Designing a minibinder for a Leptospira SRPBCC domain-containing protein

The starting design is an 80-residue minibinder that rests two helices against its target, an SRPBCC domain-containing protein from Leptospira. Its single strand pairs with target strands on both sides and leads into a tail loop.

Target sequence: METIRFSILIDADVKTVWHKMLEDSSYRIWAKEFHEGSYFEGSWEKESEIRFLAQDENDKPQGMYAKIRENIPYQFISIEHIGLISGGVIDTESEEVKNGPPLLKTIRFKKNPMEKQS

Starting design: DDELVIRIIRDAFAVARRRAELRDGRRSPEERARLERLVRAAEERLEEVLRELAERGGPAHLLTLEAAAPNGRFRYTPLQ

Here is the predicted structure of the unmutated complex.
């Protein structure tokens, strides 16, 4: 299992960062970095299914089919990728899924008074 | 300010995404060079936005993004 980690120090209220990350309207704004017209369908609650989507060149949904493995509000969220979506069709079994996106992504918030400027 | 926070989220995920893409060992030298430039660009944007936010003060929080893949390959989609 290969793992990458990225950490930044944010001088902002954690509740605000959390909500802007997960809310539909703000998600659609920041997720444009990955694809124009990125959105999600589903729920962020623990054990819910969620789909991270955009439109392909034929106006069909493409993206990631996932499950929320953990959600501790304002602290931690864990997302397991279980399939791909291509042309509006969910694929959980192909070789592309086996070689595809990370199995697990985590987002963690911690207070860190000693690293305000790093 | 909500707008600045949204920009930081965008640029944080951009850095995380591009660094993950660079970890894929199946890249040609030209693809790696392109990705390295994208990583640098994303890091520069993030530093600027973090500087703007830091000028406002307040308690700081550590945001950590972590991704785990058995094959080391990372794809385009949000939260990859």

All structures and outcomes here come from computation, and none from measurement.

Problem: How does V to I at position 15, in the binder's first helix, affect the design?

Solution: Predicted affinity rises, and the edit is kept. Both residues lie against target F6, and isoleucine's extra carbon may cover the ring better, though contacts also change elsewhere.

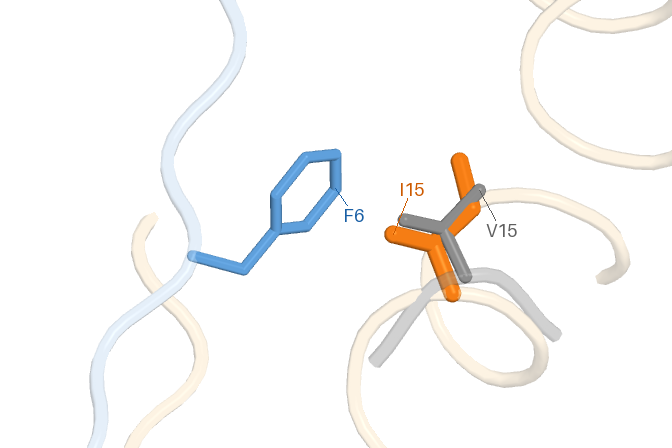
V to I at position 15, with the old side chain gray, the new one orange and target F6 blue. Dashes in these pictures mark polar contacts in a single prediction; the discussion ignores those that don't recur across predictions.

Problem: What follows from two strand edits, L to M at position 62 and E to P at position 66?

Solution: This candidate ranks far lower than the best design so far and is dropped. Methionine adds contact with target L9, but proline loses the salt bridge to target R5 and hydrogen bonds to target T106, and the binder shifts. Proline lacks the backbone NH used in strand pairing, making it the likelier cause.

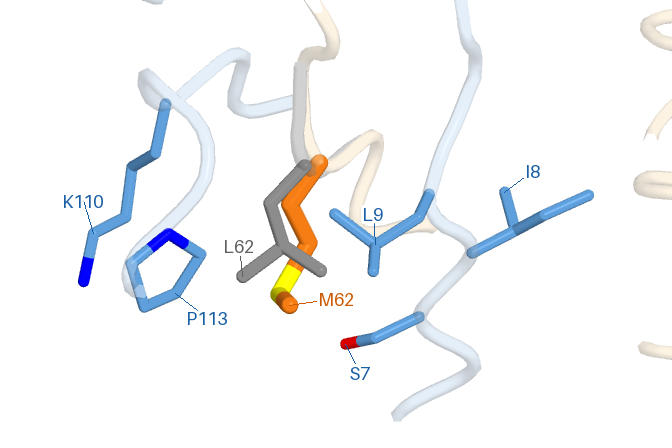
L to M at position 62, with target S7, L9 and K110.

Problem: What about the strand's ends, with H to M at position 61 and A to S at position 69?

Solution: The pair is predicted to strengthen binding, and both edits stay. Histidine touched target V14 and K111; methionine settles among target I10, V14, V17 and F109, a nonpolar cluster that plausibly suits it better. Serine preserves the backbone bond to target E2. Neither edit is tested alone.

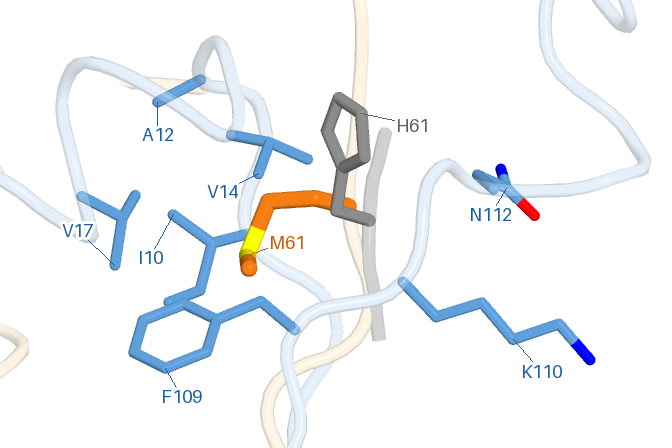
H to M at position 61, with target I10, V14, V17 and F109.

Problem: How does a candidate fare with R to E at position 10, in the first helix, and L to E at position 65, in the strand?

Solution: Predicted affinity falls sharply, so neither is kept. The glutamates form salt bridges with target K32 and K105. However, binder E10 sits near the like charge of target E33, and binder E65 gives up leucine's contact with target I107. Repulsion and lost packing may outweigh the new bridges.

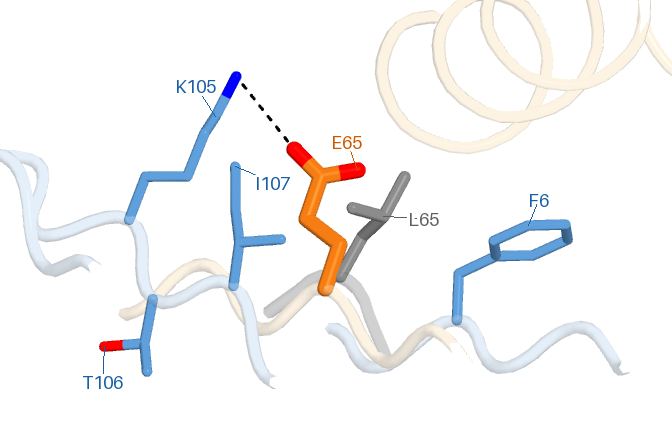
L to E at position 65, with target F6, K105 and I107.

Problem: Does G to K at position 72, in the tail loop, matter?

Solution: The ranking holds about level, and glycine stays. Lysine leans on target E2, which glycine only grazes, but forms no salt bridge with it.

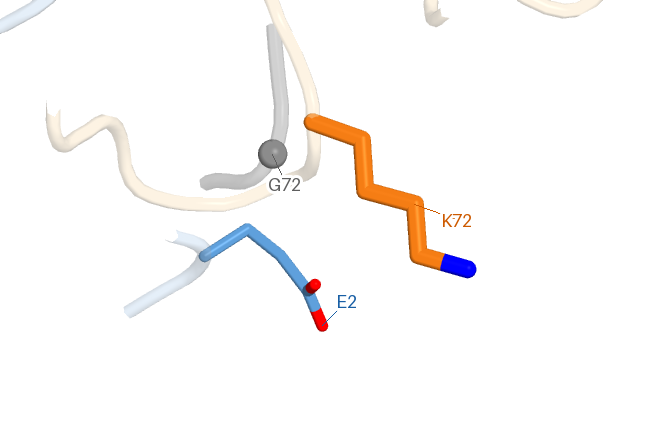
G to K at position 72, with target E2.

Problem: Near the tail's tip, what does L to H at position 79 do?

Solution: Predicted affinity hardly moves, and the edit is set aside. Histidine retains leucine's contacts with target H35, A54, Q62 and G63 while losing target L53, so it appears to cover much the same surface.

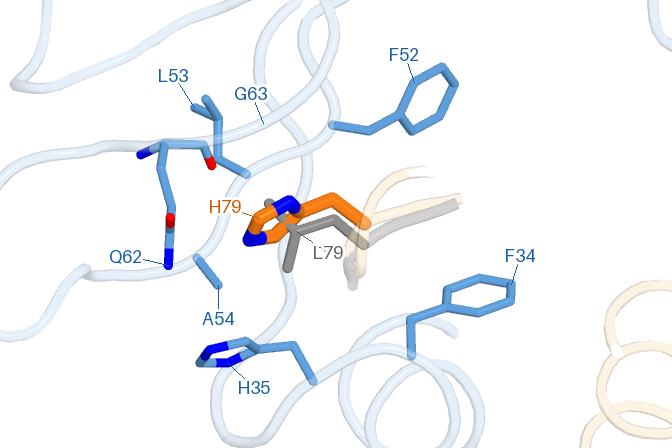
L to H at position 79, with target H35, L53, A54, Q62 and G63.

Problem: What happens when the first helix takes I to Y at position 9 and R to V at position 17?

Solution: These edits are predicted to weaken binding greatly and are discarded. Tyrosine keeps isoleucine's contacts with target K20, M21 and W30 and hydrogen-bonds to the backbone of target V17. Valine loses arginine's contact with target F34. That loss, or crowding by the tyrosine ring, could be responsible.

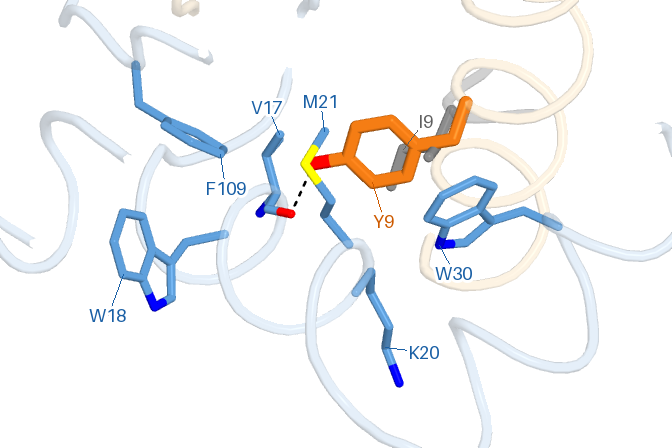
I to Y at position 9, with target V17, K20, M21 and W30.

Problem: How do A to V at position 14, in the first helix, and L to P at position 79, in the tail, perform together?

Solution: The candidate ranks higher, and both edits carry forward. Valine reaches target F34 as well as alanine's partner, target E33. Proline trades target Q62 for target F52. Added packing against aromatic rings, or a stiffer tail, may explain the gain.

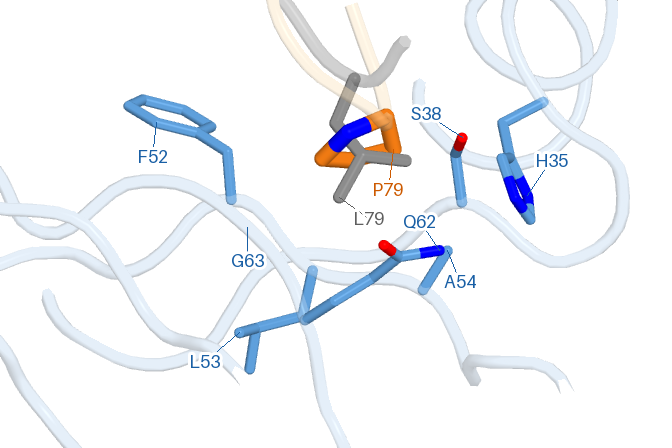
L to P at position 79, with target H35, F52, L53, A54 and G63.

Problem: What comes of V to A at position 14, in the first helix, with M to I at position 61, in the strand?

Solution: Predicted affinity falls, and the pair is dropped. Alanine loses target F34, while isoleucine keeps target V14 and V17 but loses side-chain contact with target I10 and F109. Shorter reach at either site probably costs nonpolar packing.

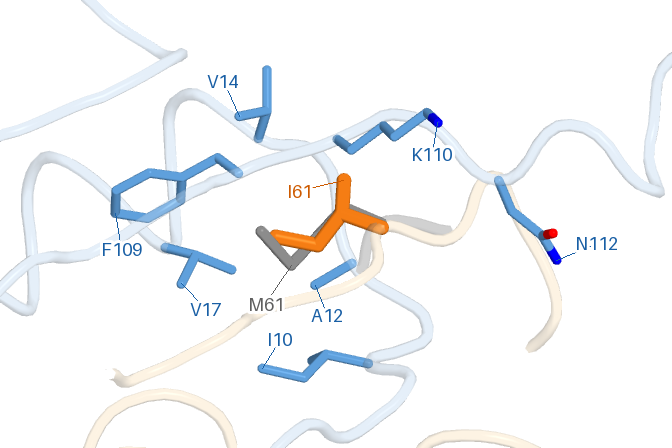
M to I at position 61, with target I10, V14, V17 and F109.

Problem: Where does a candidate rank with I to A at position 15 and L to F at position 46, one in each helix?

Solution: It ranks much lower and is not kept. The positions still touch target F6 and I8, respectively, so their contacts alone do not explain the drop. Alanine may cover the ring poorly, consistent with isoleucine's earlier advantage, and phenylalanine may fit awkwardly.

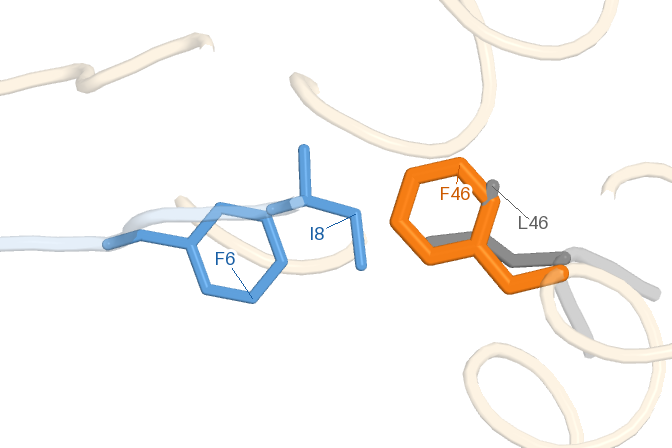
L to F at position 46, with target F6 and I8.

Problem: In the strand, what is the effect of L to E at position 62 and E to Q at position 66?

Solution: Predicted binding is essentially unchanged, and neither is adopted. Glutamate adds contact with target L9. Glutamine replaces the salt bridge to target R5 with a hydrogen bond and keeps backbone pairing with target T106. Set beside the proline result, this suggests that pairing matters more here than charge.

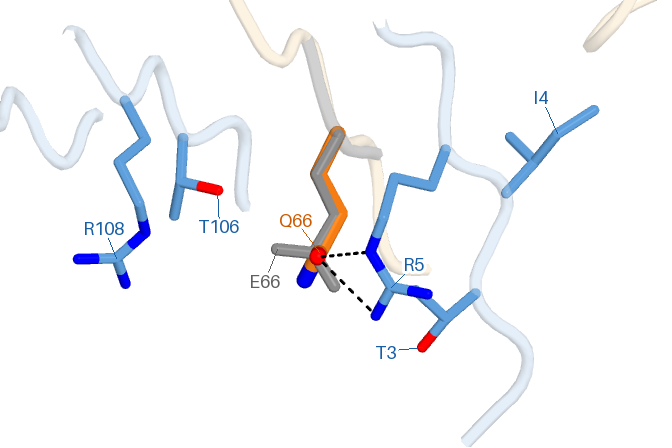
E to Q at position 66, with target T3, R5 and T106.

Problem: What about L to I at position 62, in the strand, and P to R at position 78, in the tail?

Solution: The candidate roughly ties with the best design so far, which stays. Isoleucine maintains the backbone bond to target K110. Where proline hardly met the target, arginine touches target M64 and L84 and forms a salt bridge with target E96. Losses elsewhere, including binder A20 against target I4, may offset these gains.

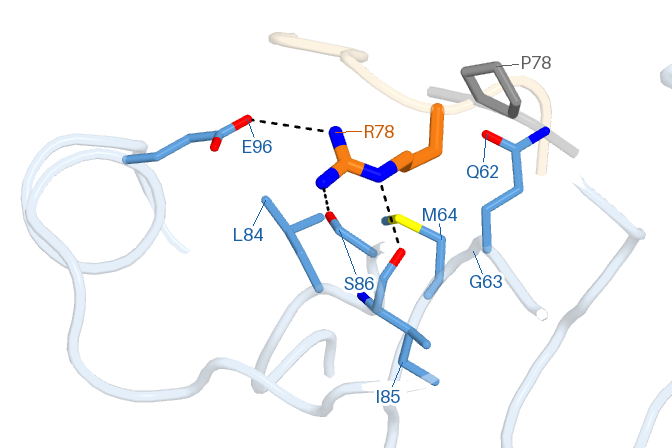
P to R at position 78, with target M64, L84, S86 and E96.

Problem: How does the design respond to R to F at position 19, in the first helix, and P to T at position 78, in the tail?

Solution: Binding is predicted to weaken, so both are left behind. Phenylalanine meets target F6 as arginine did, and threonine rests against target G63. The binder's strand loses some packing with target M1 and T3, but the contacts reveal no clear cause.

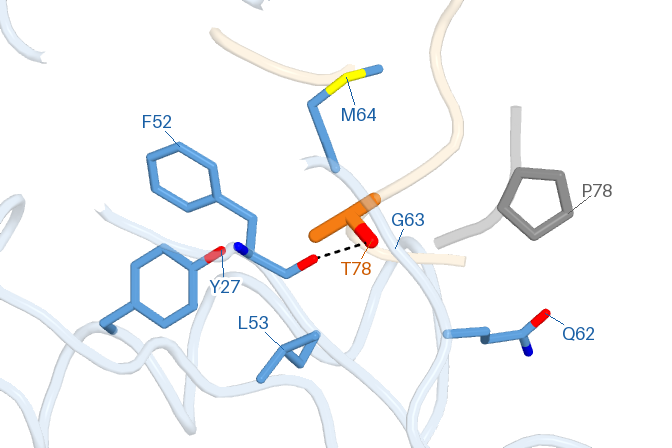
P to T at position 78, with the old binder overlaid on the new pose and target Q62, G63 and M64.

Problem: What does V to I at position 5, early in the first helix, change?

Solution: Predicted affinity stays about the same, and valine remains. Isoleucine adds target A12 to the existing contacts with target T16, V17 and K20, a patch that valine apparently covers well enough.

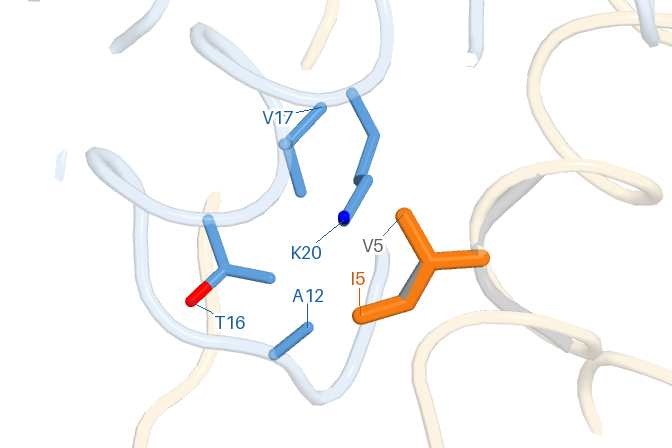
V to I at position 5, with target A12, T16, V17 and K20.

Problem: How do L to Y at position 50, in the second helix, and G to N at position 72, in the tail, fare?

Solution: The pair ranks far lower and is discarded. Tyrosine keeps leucine's contact with target I8 and hydrogen-bonds to the backbone of target L9, while asparagine touches target E2. Binder P79 loses target L53, A54 and G63. Since position 72 tolerated lysine, tyrosine's bulk is a reasonable suspect, though asparagine could also reshape the tail.

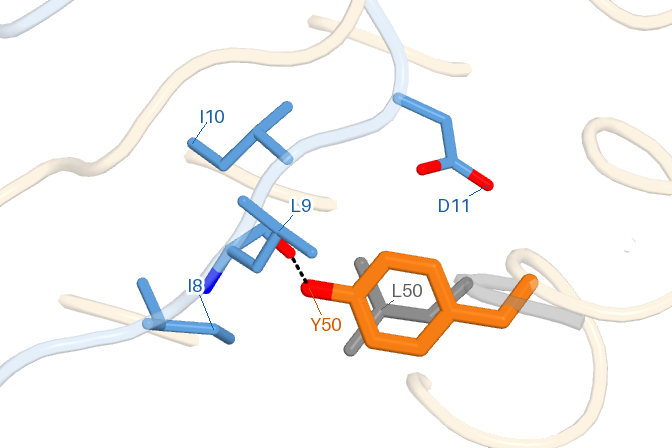
L to Y at position 50, with target I8 and L9.

Problem: What results from the strand edits M to P at position 61 and T to A at position 64?

Solution: Predicted affinity falls steeply, and neither is kept. Proline retains a backbone bond to target I10 but loses methionine's packing with target I10, V17 and F109. Alanine loses threonine's hydrogen bond to target S7 and contact with target R5. Either edit could loosen the strand.

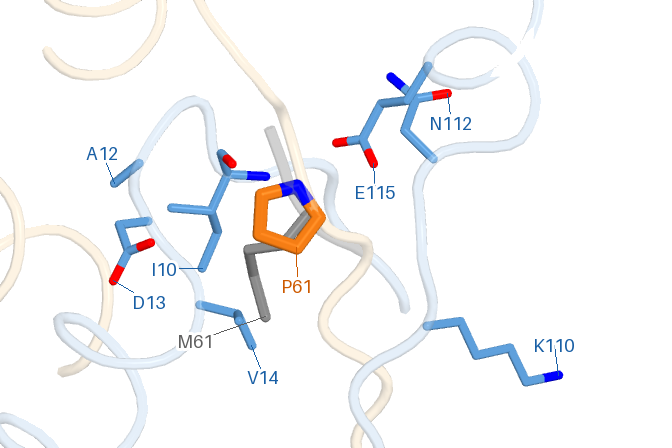
M to P at position 61, with target I10, A12 and V14.

The best design overall carries V to I at position 15, H to M at position 61, A to S at position 69, A to V at position 14 and L to P at position 79. It ranks far higher than the start, and its interface is predicted with confidence.

Final design: DDELVIRIIRDAFVIARRRAELRDGRRSPEERARLERLVRAAEERLEEVLRELAERGGPAMLLTLEAASPNGRFRYTPPQ

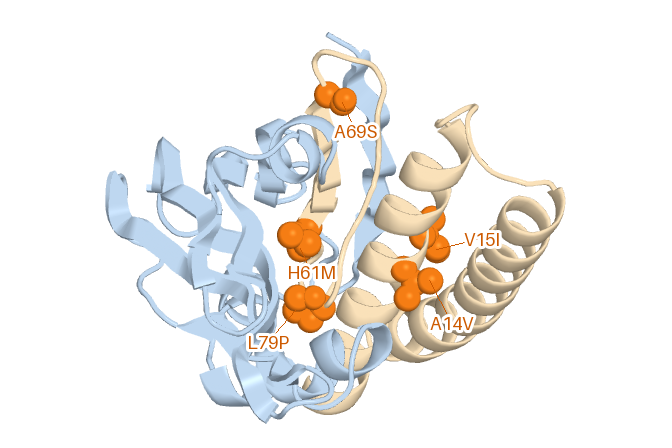
The final complex, with the target pale blue, the binder pale orange and side chains that differ from the start as orange spheres.

The predictions favor a binder whose strand, positions 61 to 69, pairs with target E2 through I10 on one side and target L103 through K110 on the other. A long, flexible nonpolar residue seems to suit binder position 61, with leucines at 63 and 65 extending the packing. Binder position 62 appears tolerant, and 66 accepts glutamate or glutamine.

In the helices, the favored design places binder I9 and F13 against target M21 and W30, binder V14 and R17 against target F34, and binder L46 and L50 against target I8. Binder I15, on target F6, is the only gain isolated by a single edit. In the tail, binder P79 covers the patch around target F52.

The predictions argue against proline in the strand, acidic residues at binder positions 10 and 65, shorter side chains at 15, 17 and 61, and aromatic replacements at 9, 19, 46 and 50, although these warnings rest on paired edits. An added salt bridge or hydrogen bond does not by itself promise higher predicted affinity.